# Substitutions in a nanobody designed against sigma-70

An arginine on a helix near the target's C-terminal end was the most distinctive residue of the site, flanked by hydrophobic side chains and approached by two of the binder's loops. The target was RNA polymerase subunit sigma-70 from Serinicoccus, possibly a single domain of it, and the binder was a 122-residue nanobody.

Target sequence: MARAARPVDEDFARFVGAHQHTLQRAAYLLCGDRELARDLTQEALTRTAQRWHRVRDGLPLAYARRILYTVNVDRWRRTGPEVLTDTPPERASSGDDAWATSLAIRDALQQLPPRVRAVVVLRYVEDLDVATTAQTLGISDGTVKSQTSDGIRRLRELLTEVRTDA

Starting binder sequence: QVQLVESGGGVVQAGGSLRLSCAASGSNPLIITMAWYRQAPGNVRRLVAAIKASNGSTNYEDSVRGRFTISRDNAENTVSLQMNSLKPEDTAIYYCNVSSINLRRGKQYNSWGQGTQVTVSS

Predicted starting complex, target first:
């Protein structure tokens, strides 16, 4: 007999504690907006929670990733590029070198087509192999390889003007 | 973040040649620029030659142009400096320098090798 309500699942809470920040960083690199990244991460975790007993003994991180990356790609298809508002973060850290460096990388990633960006983030930020990346995005291994090459080439071109003497 | 291993320094007679090599390694680095610097006693470290990963373009200090050649092996992330027609004023500690991006950390890095001594006797 199923219960009408479930107690807080310690196993799910542990999963969130282990992976929330990693998912949030990936979301930030995908969308370029700190607040939107939090919303995307929360959506992925909420959907994972709803299916927790079904996914917990398989690959729950892969499930959460698929939601995260799919929701972000679908945003681009419907609304086009999300441009940051004219209200940038006002509270840069003192020194600014870390923020400037992070903003340059974020901005370069935002210039990639959304699917190319997703592939690059999965391959180089999440450190997934080609096959796992393909499965996560629902595309072929060959497409992952070609979009990885294209993304890295574009990033090198975009970041060549970055000053690194600091 | 990026680990650099240099080799190829030593003592050579004026007019001779040496080849310096530097291999860059690390977790998923995106190399932007590789370079060689040198520091003679009592002086600041100065650029000798640089090469961009994006298109292979090079830049040389005027005093080494035509004598030194920087090259890069993309497959191994190795940069080399072929030094010909060496002069006593080329005597210095030579340092490998790599500018790179770590996408996982969201940061740019400027990494230096340990330095290798080149001594040119007259």
């Amino acid at each position: 007999m199923a219960r009408a309500a479930r107690p807080v699942d310690e196993d799910f809470a542990r999963f969130v504690g282990a992976h929330q920040h990693t998912l949030q960083r990936a979301a930030y690199l995908l969308c370029g907006d700190r607040e939107l990244a939090r919303d995307l991460t929360q959506e992925a975790l909420t959907r994972t929670a709803q299916r927790w007993h079904r996914v917990r003994d398989g690959l729950p991180l892969a499930y959460a990733r698929r939601i995260l990356y799919t929701v972000n790609v679908d945003r681009w298809r419907r609304t086009g590029p999300e441009v940051l508002t004219d209200t940038p973060p006002e509270r840069a850290s003192s020194g600014d070198d870390a923020w400037a460096t992070s903003l340059a990388i974020r901005d370069a990633l935002q210039q990639l087509p959304p699917r190319v960006r997703a592939v690059v983030v999965l391959r180089y930020v999440e450190d997934l192999d080609v096959a796992t990346t393909a499965q996560t995005l629902g595309i072929s291994d060959g497409t992952v390889k070609s979009q990885t090459s294209d993304g890295i080439r574009r990033l090198r071109e975009l970041l060549t003007e970055v000053r690194t003497d600091a | 973040q990026v680990q650099l291993v240099e080799s190829g320094g030593g003592v050579v007679q004026a007019g001779g040649s040496l080849r310096l090599s530097c291999a860059a390694s690390g977790s998923n680095p995106l190399i932007i620029t590789m370079a060689w610097y040198r520091q003679a006693p009592g002086n600041v470290r100065r650029l000798v030659a640089a090469i961009k990963a994006s298109n292979g373009s090079t830049n040389y200090e005027d005093s080494v142009r035509g004598r030194f050649t920087i090259s890069r092996d993309n497959a191994e992330n190795t940069v080399s400096l072929q030094m010909n027609s060496l002069k006593p004023e080329d005597t210095a500690i030579y340092y490998c320098n790599v500018s790179s991006i770590n996408l996982r950390r969201g940061k740019q890095y400027n990494s230096w090798g340990q330095g290798t001594q080149v001594t040119v006797s007259s």

Every structure and every effect on binding below is a computed estimate, and nothing was measured. Numbering runs sequentially along each chain and follows no antibody scheme.

Initially, the binder's CDR1 and CDR2 met that arginine, target Arg156, while CDR3 reached from target Tyr124 and Ile105 to the C-terminal tail. Each candidate was built on the running best and compared with it.

## CDR3 and the adjoining loops

For the R104N, K107E variant, the interface was predicted to bind worse. Binder Arg104 had packed against target Val125 and made a backbone hydrogen bond to target Arg25, while binder Lys107 only grazed the target. The candidate could not be placed reliably, so the cause remained uncertain, and it was dropped.

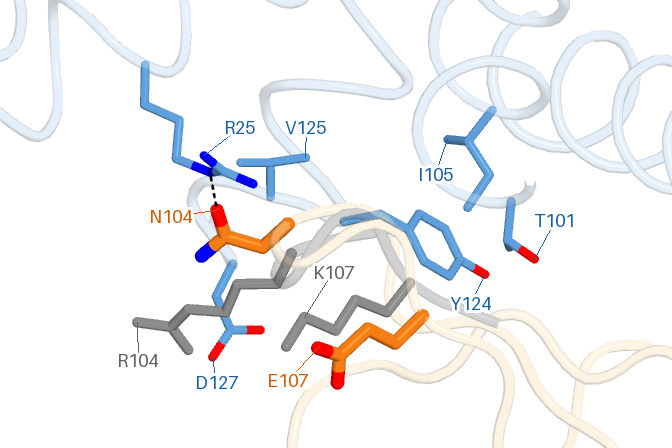
R104N and K107E near target Arg25, Thr101, Ile105 and Val125, with old side chains gray, new ones orange and target residues blue. The close-ups each come from a single predicted structure, whose polar contacts are dashed; the text counts only contacts that most of the models share.

Relative to the running best, A53E, L103W, R104D and R105Y made a far poorer predicted binder, with no dependable pose. Binder Leu103 had rested on target Tyr124 and Leu155, where tryptophan may have been too bulky. The candidate also replaced Arg104 again and altered binder contacts with target Arg156 and Arg25, so no single cause could be assigned.

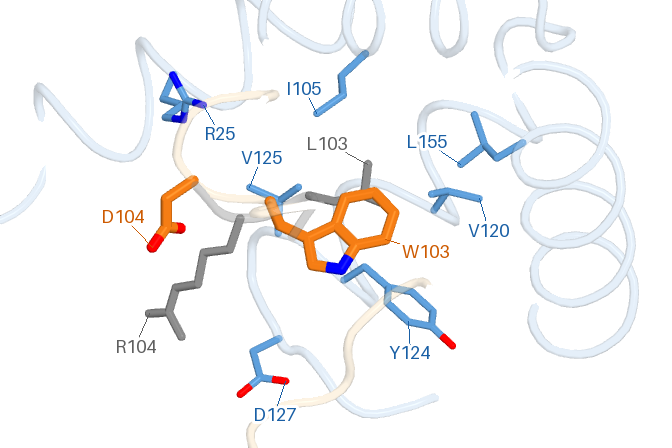
L103W and R104D laid onto the earlier pose, near target Tyr124, Val125 and Leu155.

The I31K, S54R, I101Y, G106I variant was modelled to engage the target far less strongly, and its position was unresolved. The first two substitutions put positive charges beside target Arg156, plausibly causing repulsion. The other two added bulk near target Ile105, against which binder Ile101 had packed. The starting design remained the running best.

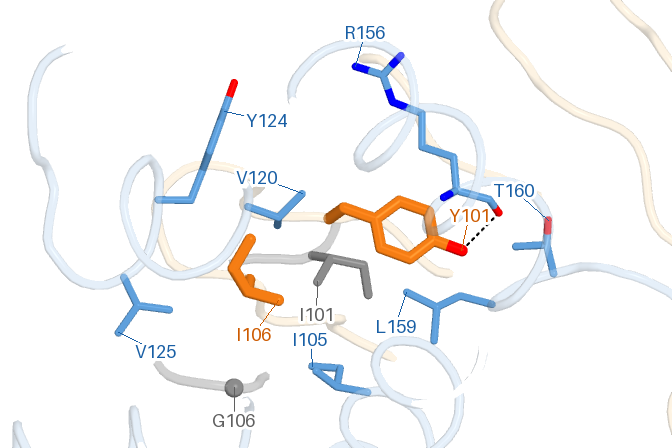
I101Y and G106I near target Ile105, Arg156 and Leu159.

With G106E and K107R, predicted affinity increased. Binder Gly106 had scarcely reached the target, whereas Glu106 formed salt bridges with target Arg25 and Arg106 and a hydrogen bond with target Ser102. Binder Arg107 stayed as peripheral as the lysine. Filling this polar, basic patch probably supplied the gain, although Glu106 was not tested alone. Both substitutions were carried forward.

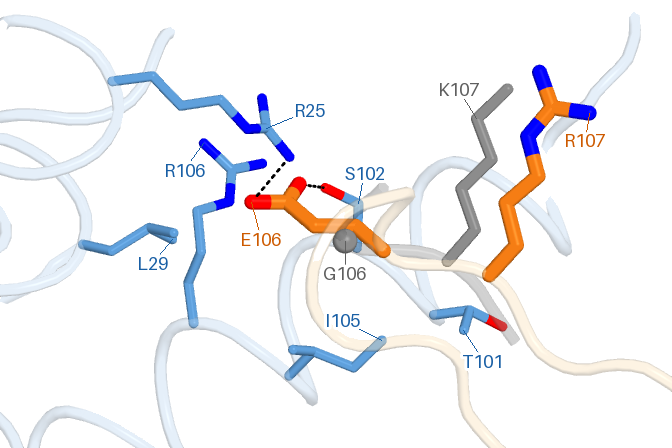
G106E and K107R near target Arg25, Ser102 and Arg106.

## The Arg156 helix, the tail and the CDR3 edge

For the A53L, S99Y variant, the computed interface bound better. Binder Leu53 kept alanine's contact with target Arg156, offering more nonpolar surface to its aliphatic stem. Binder Ser99 had no steady partner by this stage, but Tyr99 packed against target Arg163, as aromatic rings often do with arginine. Either could have helped, and both were retained.

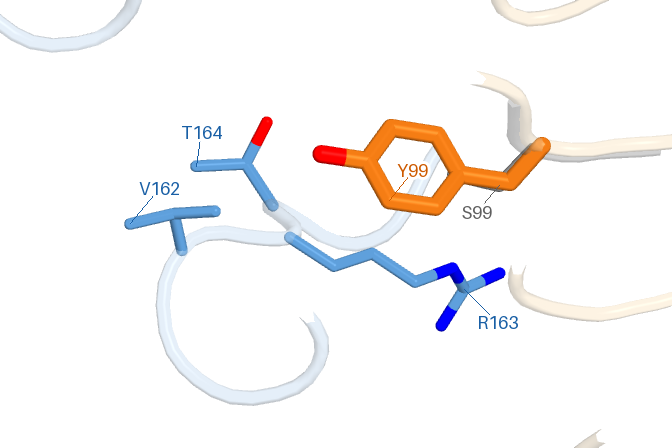
S99Y beside target Val162, Arg163 and Thr164.

P29V, K52H, R107N and Q108K gave a poorer predicted binder than the running best. Binder His52 added a hydrogen bond to target Thr160, and binder Lys108 formed a salt bridge with target Asp97, while positions 29 and 107 remained marginal. Elsewhere, binder Ile32 and Ser54 lost packing on target Thr160 and Glu157, respectively. The new polar contacts apparently did not compensate, and the candidate was discarded.

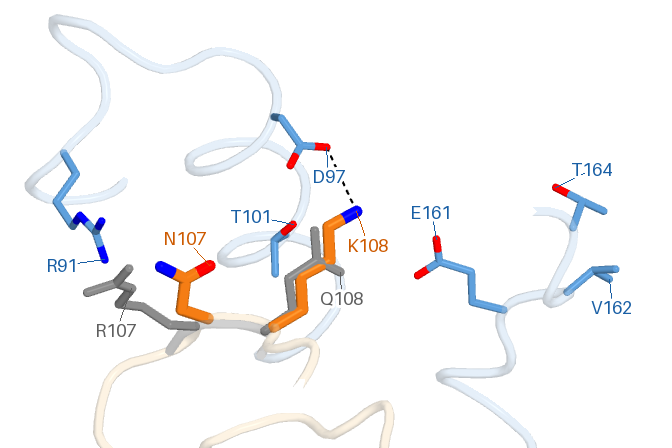
Q108K and R107N near target Arg91, Asp97 and Thr101.

The I101V, R107K variant was expected to engage the target about as strongly as the running best. Binder Val101 preserved isoleucine's packing on target Ile105 and Leu159, and Lys107 was as loosely involved as arginine. These conservative substitutions appeared tolerated but were not adopted.

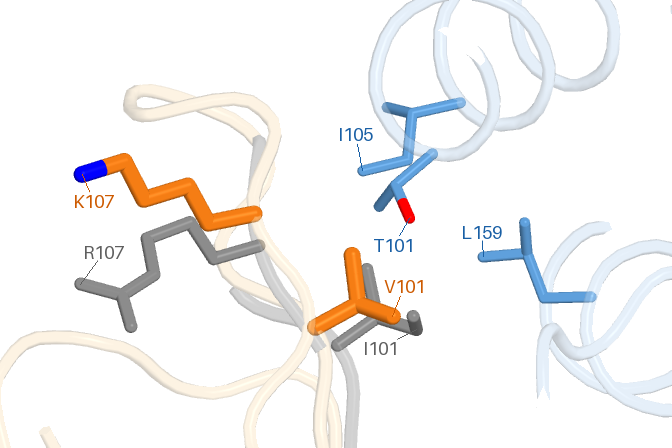
I101V and R107K near target Thr101, Ile105 and Leu159.

With P29S, I31V, I32L and Y99R, modelled affinity rose. Binder Leu32 stayed on target Arg156 but exchanged Thr160 for the more hydrophobic Leu159, and binder Arg99 lay against target Thr164 instead of Arg163. Binder Val31 kept a backbone hydrogen bond to target Arg156, and Ser29 remained marginal. Binder Glu106 also gained a backbone hydrogen bond to target Ser102, although some packing was lost elsewhere. The benefit could not be apportioned, and all four entered the running best.

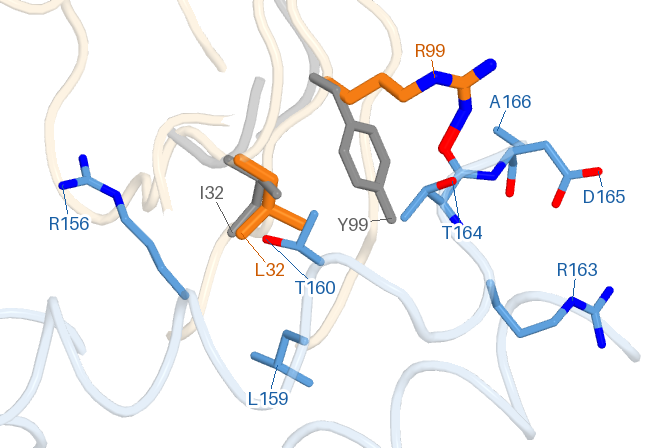
Y99R and I32L near target Arg156, Leu159, Arg163 and Thr164.

For the S27R, L30F, T33F, R99Y variant, the interface was predicted to bind far worse. Binder Arg27 gained a salt bridge with target Asp127, while binder Phe33 and Tyr99 both packed on target Arg163. Binder Phe30 kept leucine's contacts with target Ile152, Leu155 and Arg156 and added Leu159. These gains did not explain the decline, though the rings may have crowded the helix, and binder Glu106 lost packing on target Arg106. None of the substitutions was kept.

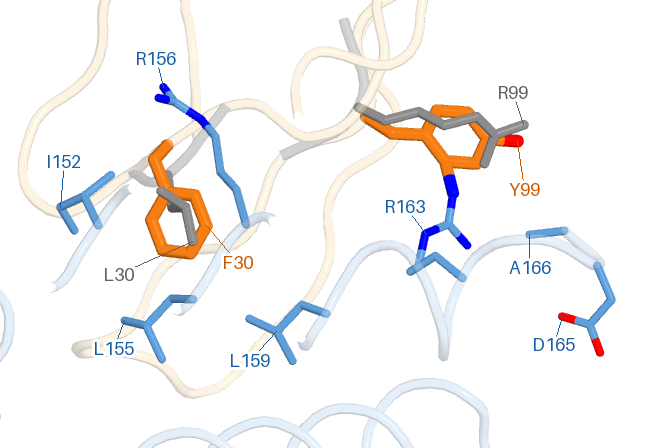
L30F and R99Y near target Ile152, Leu155, Arg156 and Arg163.

Relative to the running best, L53S and R107Y made a weaker predicted binder. Binder Ser53 still touched target Arg156, with less nonpolar surface. Binder Tyr107 packed on target Ala98, Trp99 and Ala100, where arginine had made little contact. Meanwhile, binder Asn28 lost its hydrogen bond to target Tyr124, and binder Glu106 lost some contacts with target Ser102 and Arg106. The new packing may have drawn CDR3 out of place, and the candidate was set aside.

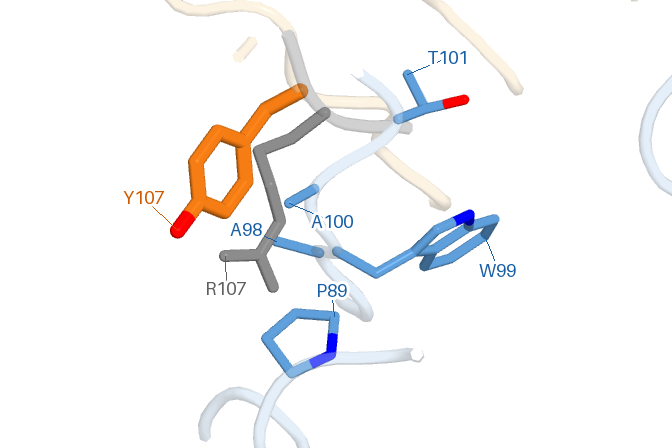
R107Y near target Ala98, Trp99 and Ala100, with the old binder laid onto the new pose.

## The Tyr124, Ile152 and Arg106 surfaces

The L103M, Q108H variant was computed to engage the target less strongly. Binder Met103 retained leucine's contact with target Tyr124 and also reached Ile105 and Leu109. Binder His108 packed on target Thr101, which glutamine had only brushed. The contacts offered no clear explanation, although flexible methionine may cost more to immobilize than leucine. The running best was unchanged.

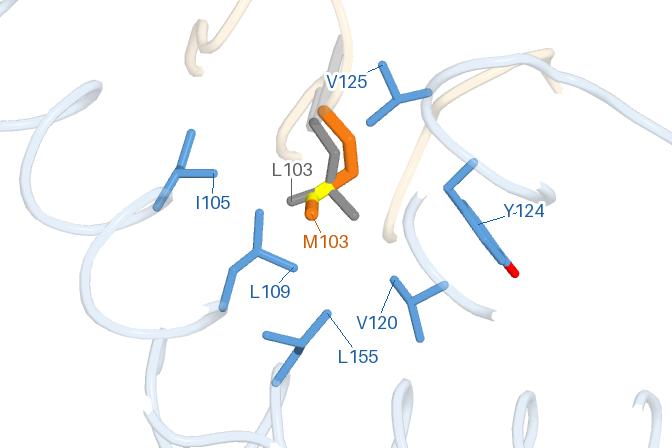
L103M among target Ile105, Leu109 and Tyr124.

With L30Q and R107K, predicted affinity fell sharply. Binder Gln30 touched target Tyr124 and Ile152 but lost leucine's packing on Leu155 and Arg156. The pose shifted, bringing binder Lys107 against target Trp99 and separating binder Leu53 from target Arg156. Because R107K had been tolerated earlier, a polar amide on this hydrophobic patch was the likelier reason for the candidate's rejection.

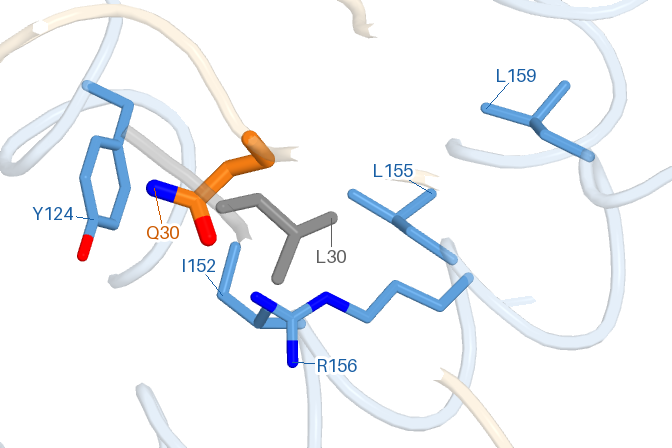
L30Q near target Tyr124, Ile152, Leu155 and Arg156.

For the L103E, E106Q variant, the modelled interface bound far worse, and no credible pose emerged. L103E placed a charge where leucine had packed on target Tyr124, which was probably costly in these nonpolar surroundings. E106Q removed the charge that had paired with target Arg106. The candidate did not separate the two effects and was dropped.

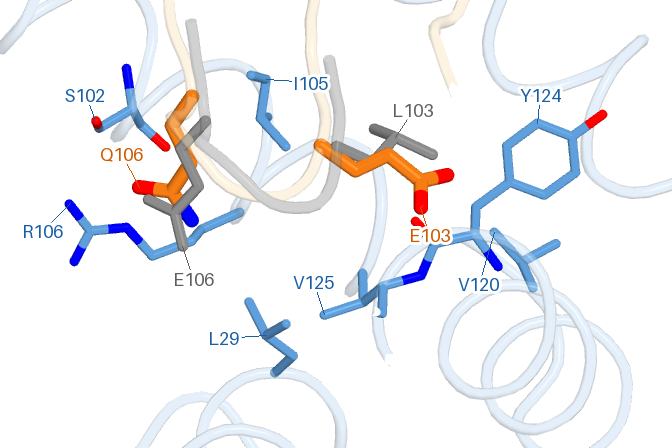
E106Q and L103E laid onto the earlier pose, near target Ser102, Arg106 and Tyr124.

N28L, L30V, L32P and L103T yielded a much poorer predicted binder that could not be positioned with confidence. Binder Asn28 had hydrogen-bonded to the backbone of target Tyr124, which a leucine side chain cannot do. The other substitutions shortened three leucines that had packed on target Tyr124 and the Arg156 helix, and proline may also have distorted CDR1. None was retained.

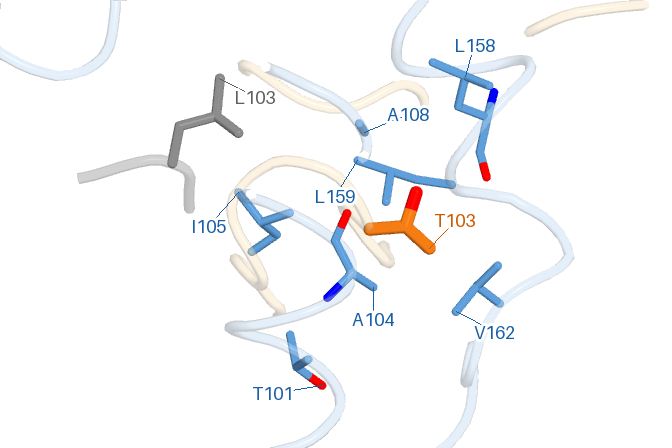
L103T laid onto the earlier pose, with target Thr101, Ile105 and Leu159.

The L30M, L32K variant was expected to engage the target far less strongly, and its pose was undetermined. Both binder leucines had packed on target Arg156, with Leu32 also covering target Leu159. Lysine brought a like charge toward that arginine, a plausible penalty, though methionine may have contributed. Both leucines stayed.

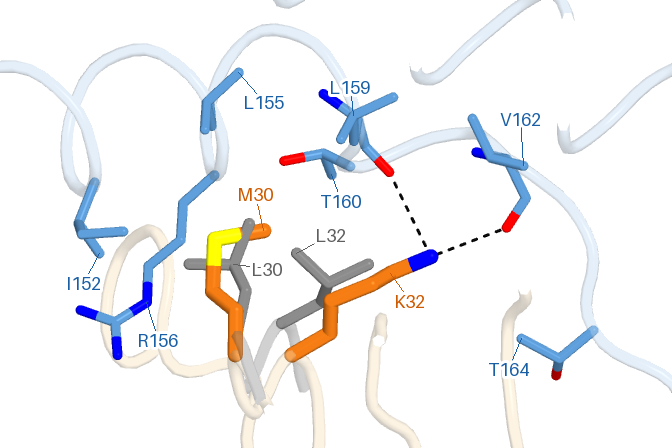
L30M and L32K near target Ile152, Arg156 and Leu159.

With L30H and I101Y, computed affinity decreased greatly, again without a trustworthy pose. Rings with polar groups replaced aliphatic side chains that had packed on target Ile152, Leu155, Arg156 and Ile105. Either may have fitted these surfaces poorly, and neither was carried forward.

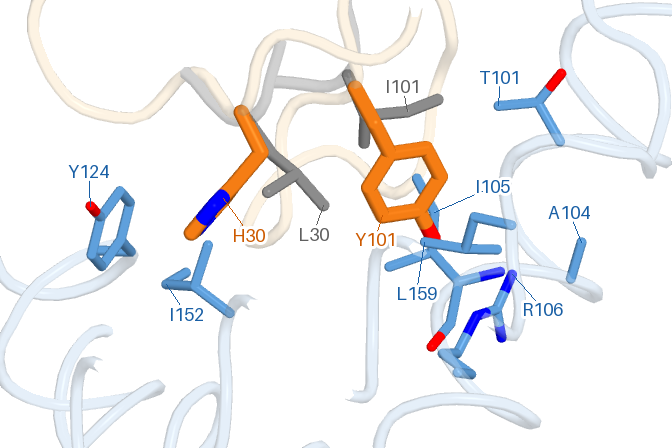
L30H and I101Y laid onto the earlier pose, near target Ile105, Ile152 and Leu159.

For the R105L, E106Q variant, the interface was predicted to bind about equally well. Binder Leu105 lost arginine's faint contact with target Arg25, and binder Arg104 lost its backbone hydrogen bond there. Binder Gln106 gave up the salt bridge but hydrogen-bonded to target Ser102 and packed on Ser102, Ile105 and Arg106. The charge therefore appeared dispensable, suggesting that L103E had driven the earlier loss alongside E106Q. The running best stood.

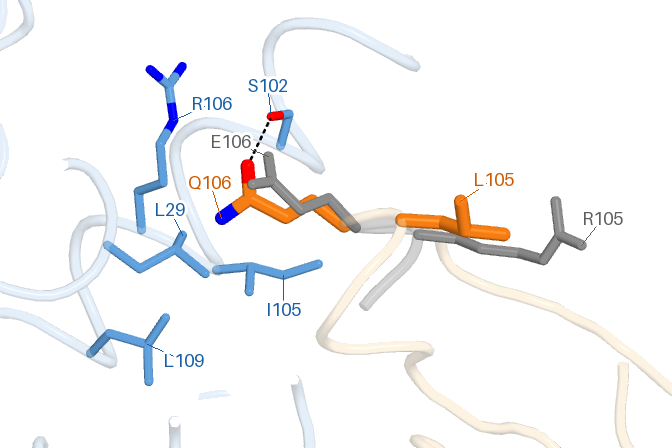
E106Q and R105L near target Ser102, Ile105 and Arg106.

## The interface as a whole

The best design overall carried P29S, I31V, I32L, A53L, S99R, G106E and K107R. It had a confidently modelled interface and was predicted to bind far better than the starting design.

Final binder sequence: QVQLVESGGGVVQAGGSLRLSCAASGSNSLVLTMAWYRQAPGNVRRLVAAIKLSNGSTNYEDSVRGRFTISRDNAENTVSLQMNSLKPEDTAIYYCNVRSINLRRERQYNSWGQGTQVTVSS

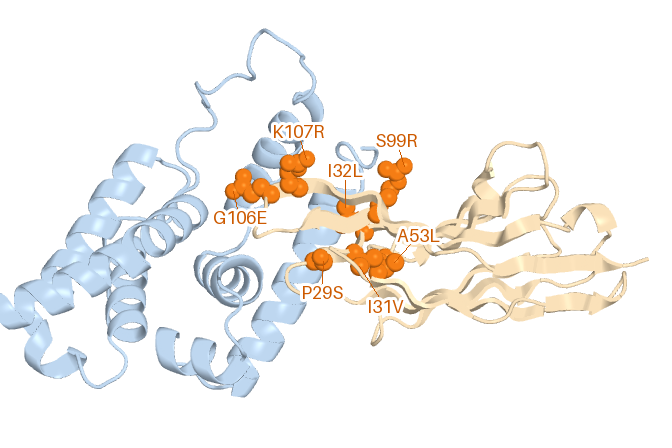
The final complex, with the target pale blue, the binder pale orange and side chains that differ from the start as orange spheres.

The predictions favored leucines at binder positions 30, 32 and 53 around target Arg156 and its hydrophobic neighbors. They also favored Leu103 on target Tyr124, and isoleucine or valine at binder position 101 on target Ile105. At binder position 106, glutamate or glutamine suited target Ser102 and Arg106, apparently through packing and hydrogen bonding more than charge. Binder Asn28, Lys52, Arg99 and Arg104 completed the interface at target Tyr124, Glu161, Thr164 and Val125, respectively.

The predictions disfavored candidates that replaced binder Leu30, Leu103 or Arg104, placed tyrosine at position 101, or added positive charge beside target Arg156, although each such substitution came with others. Extra peripheral contacts did not reliably help, and the favored designs kept the aliphatic core closely fitted.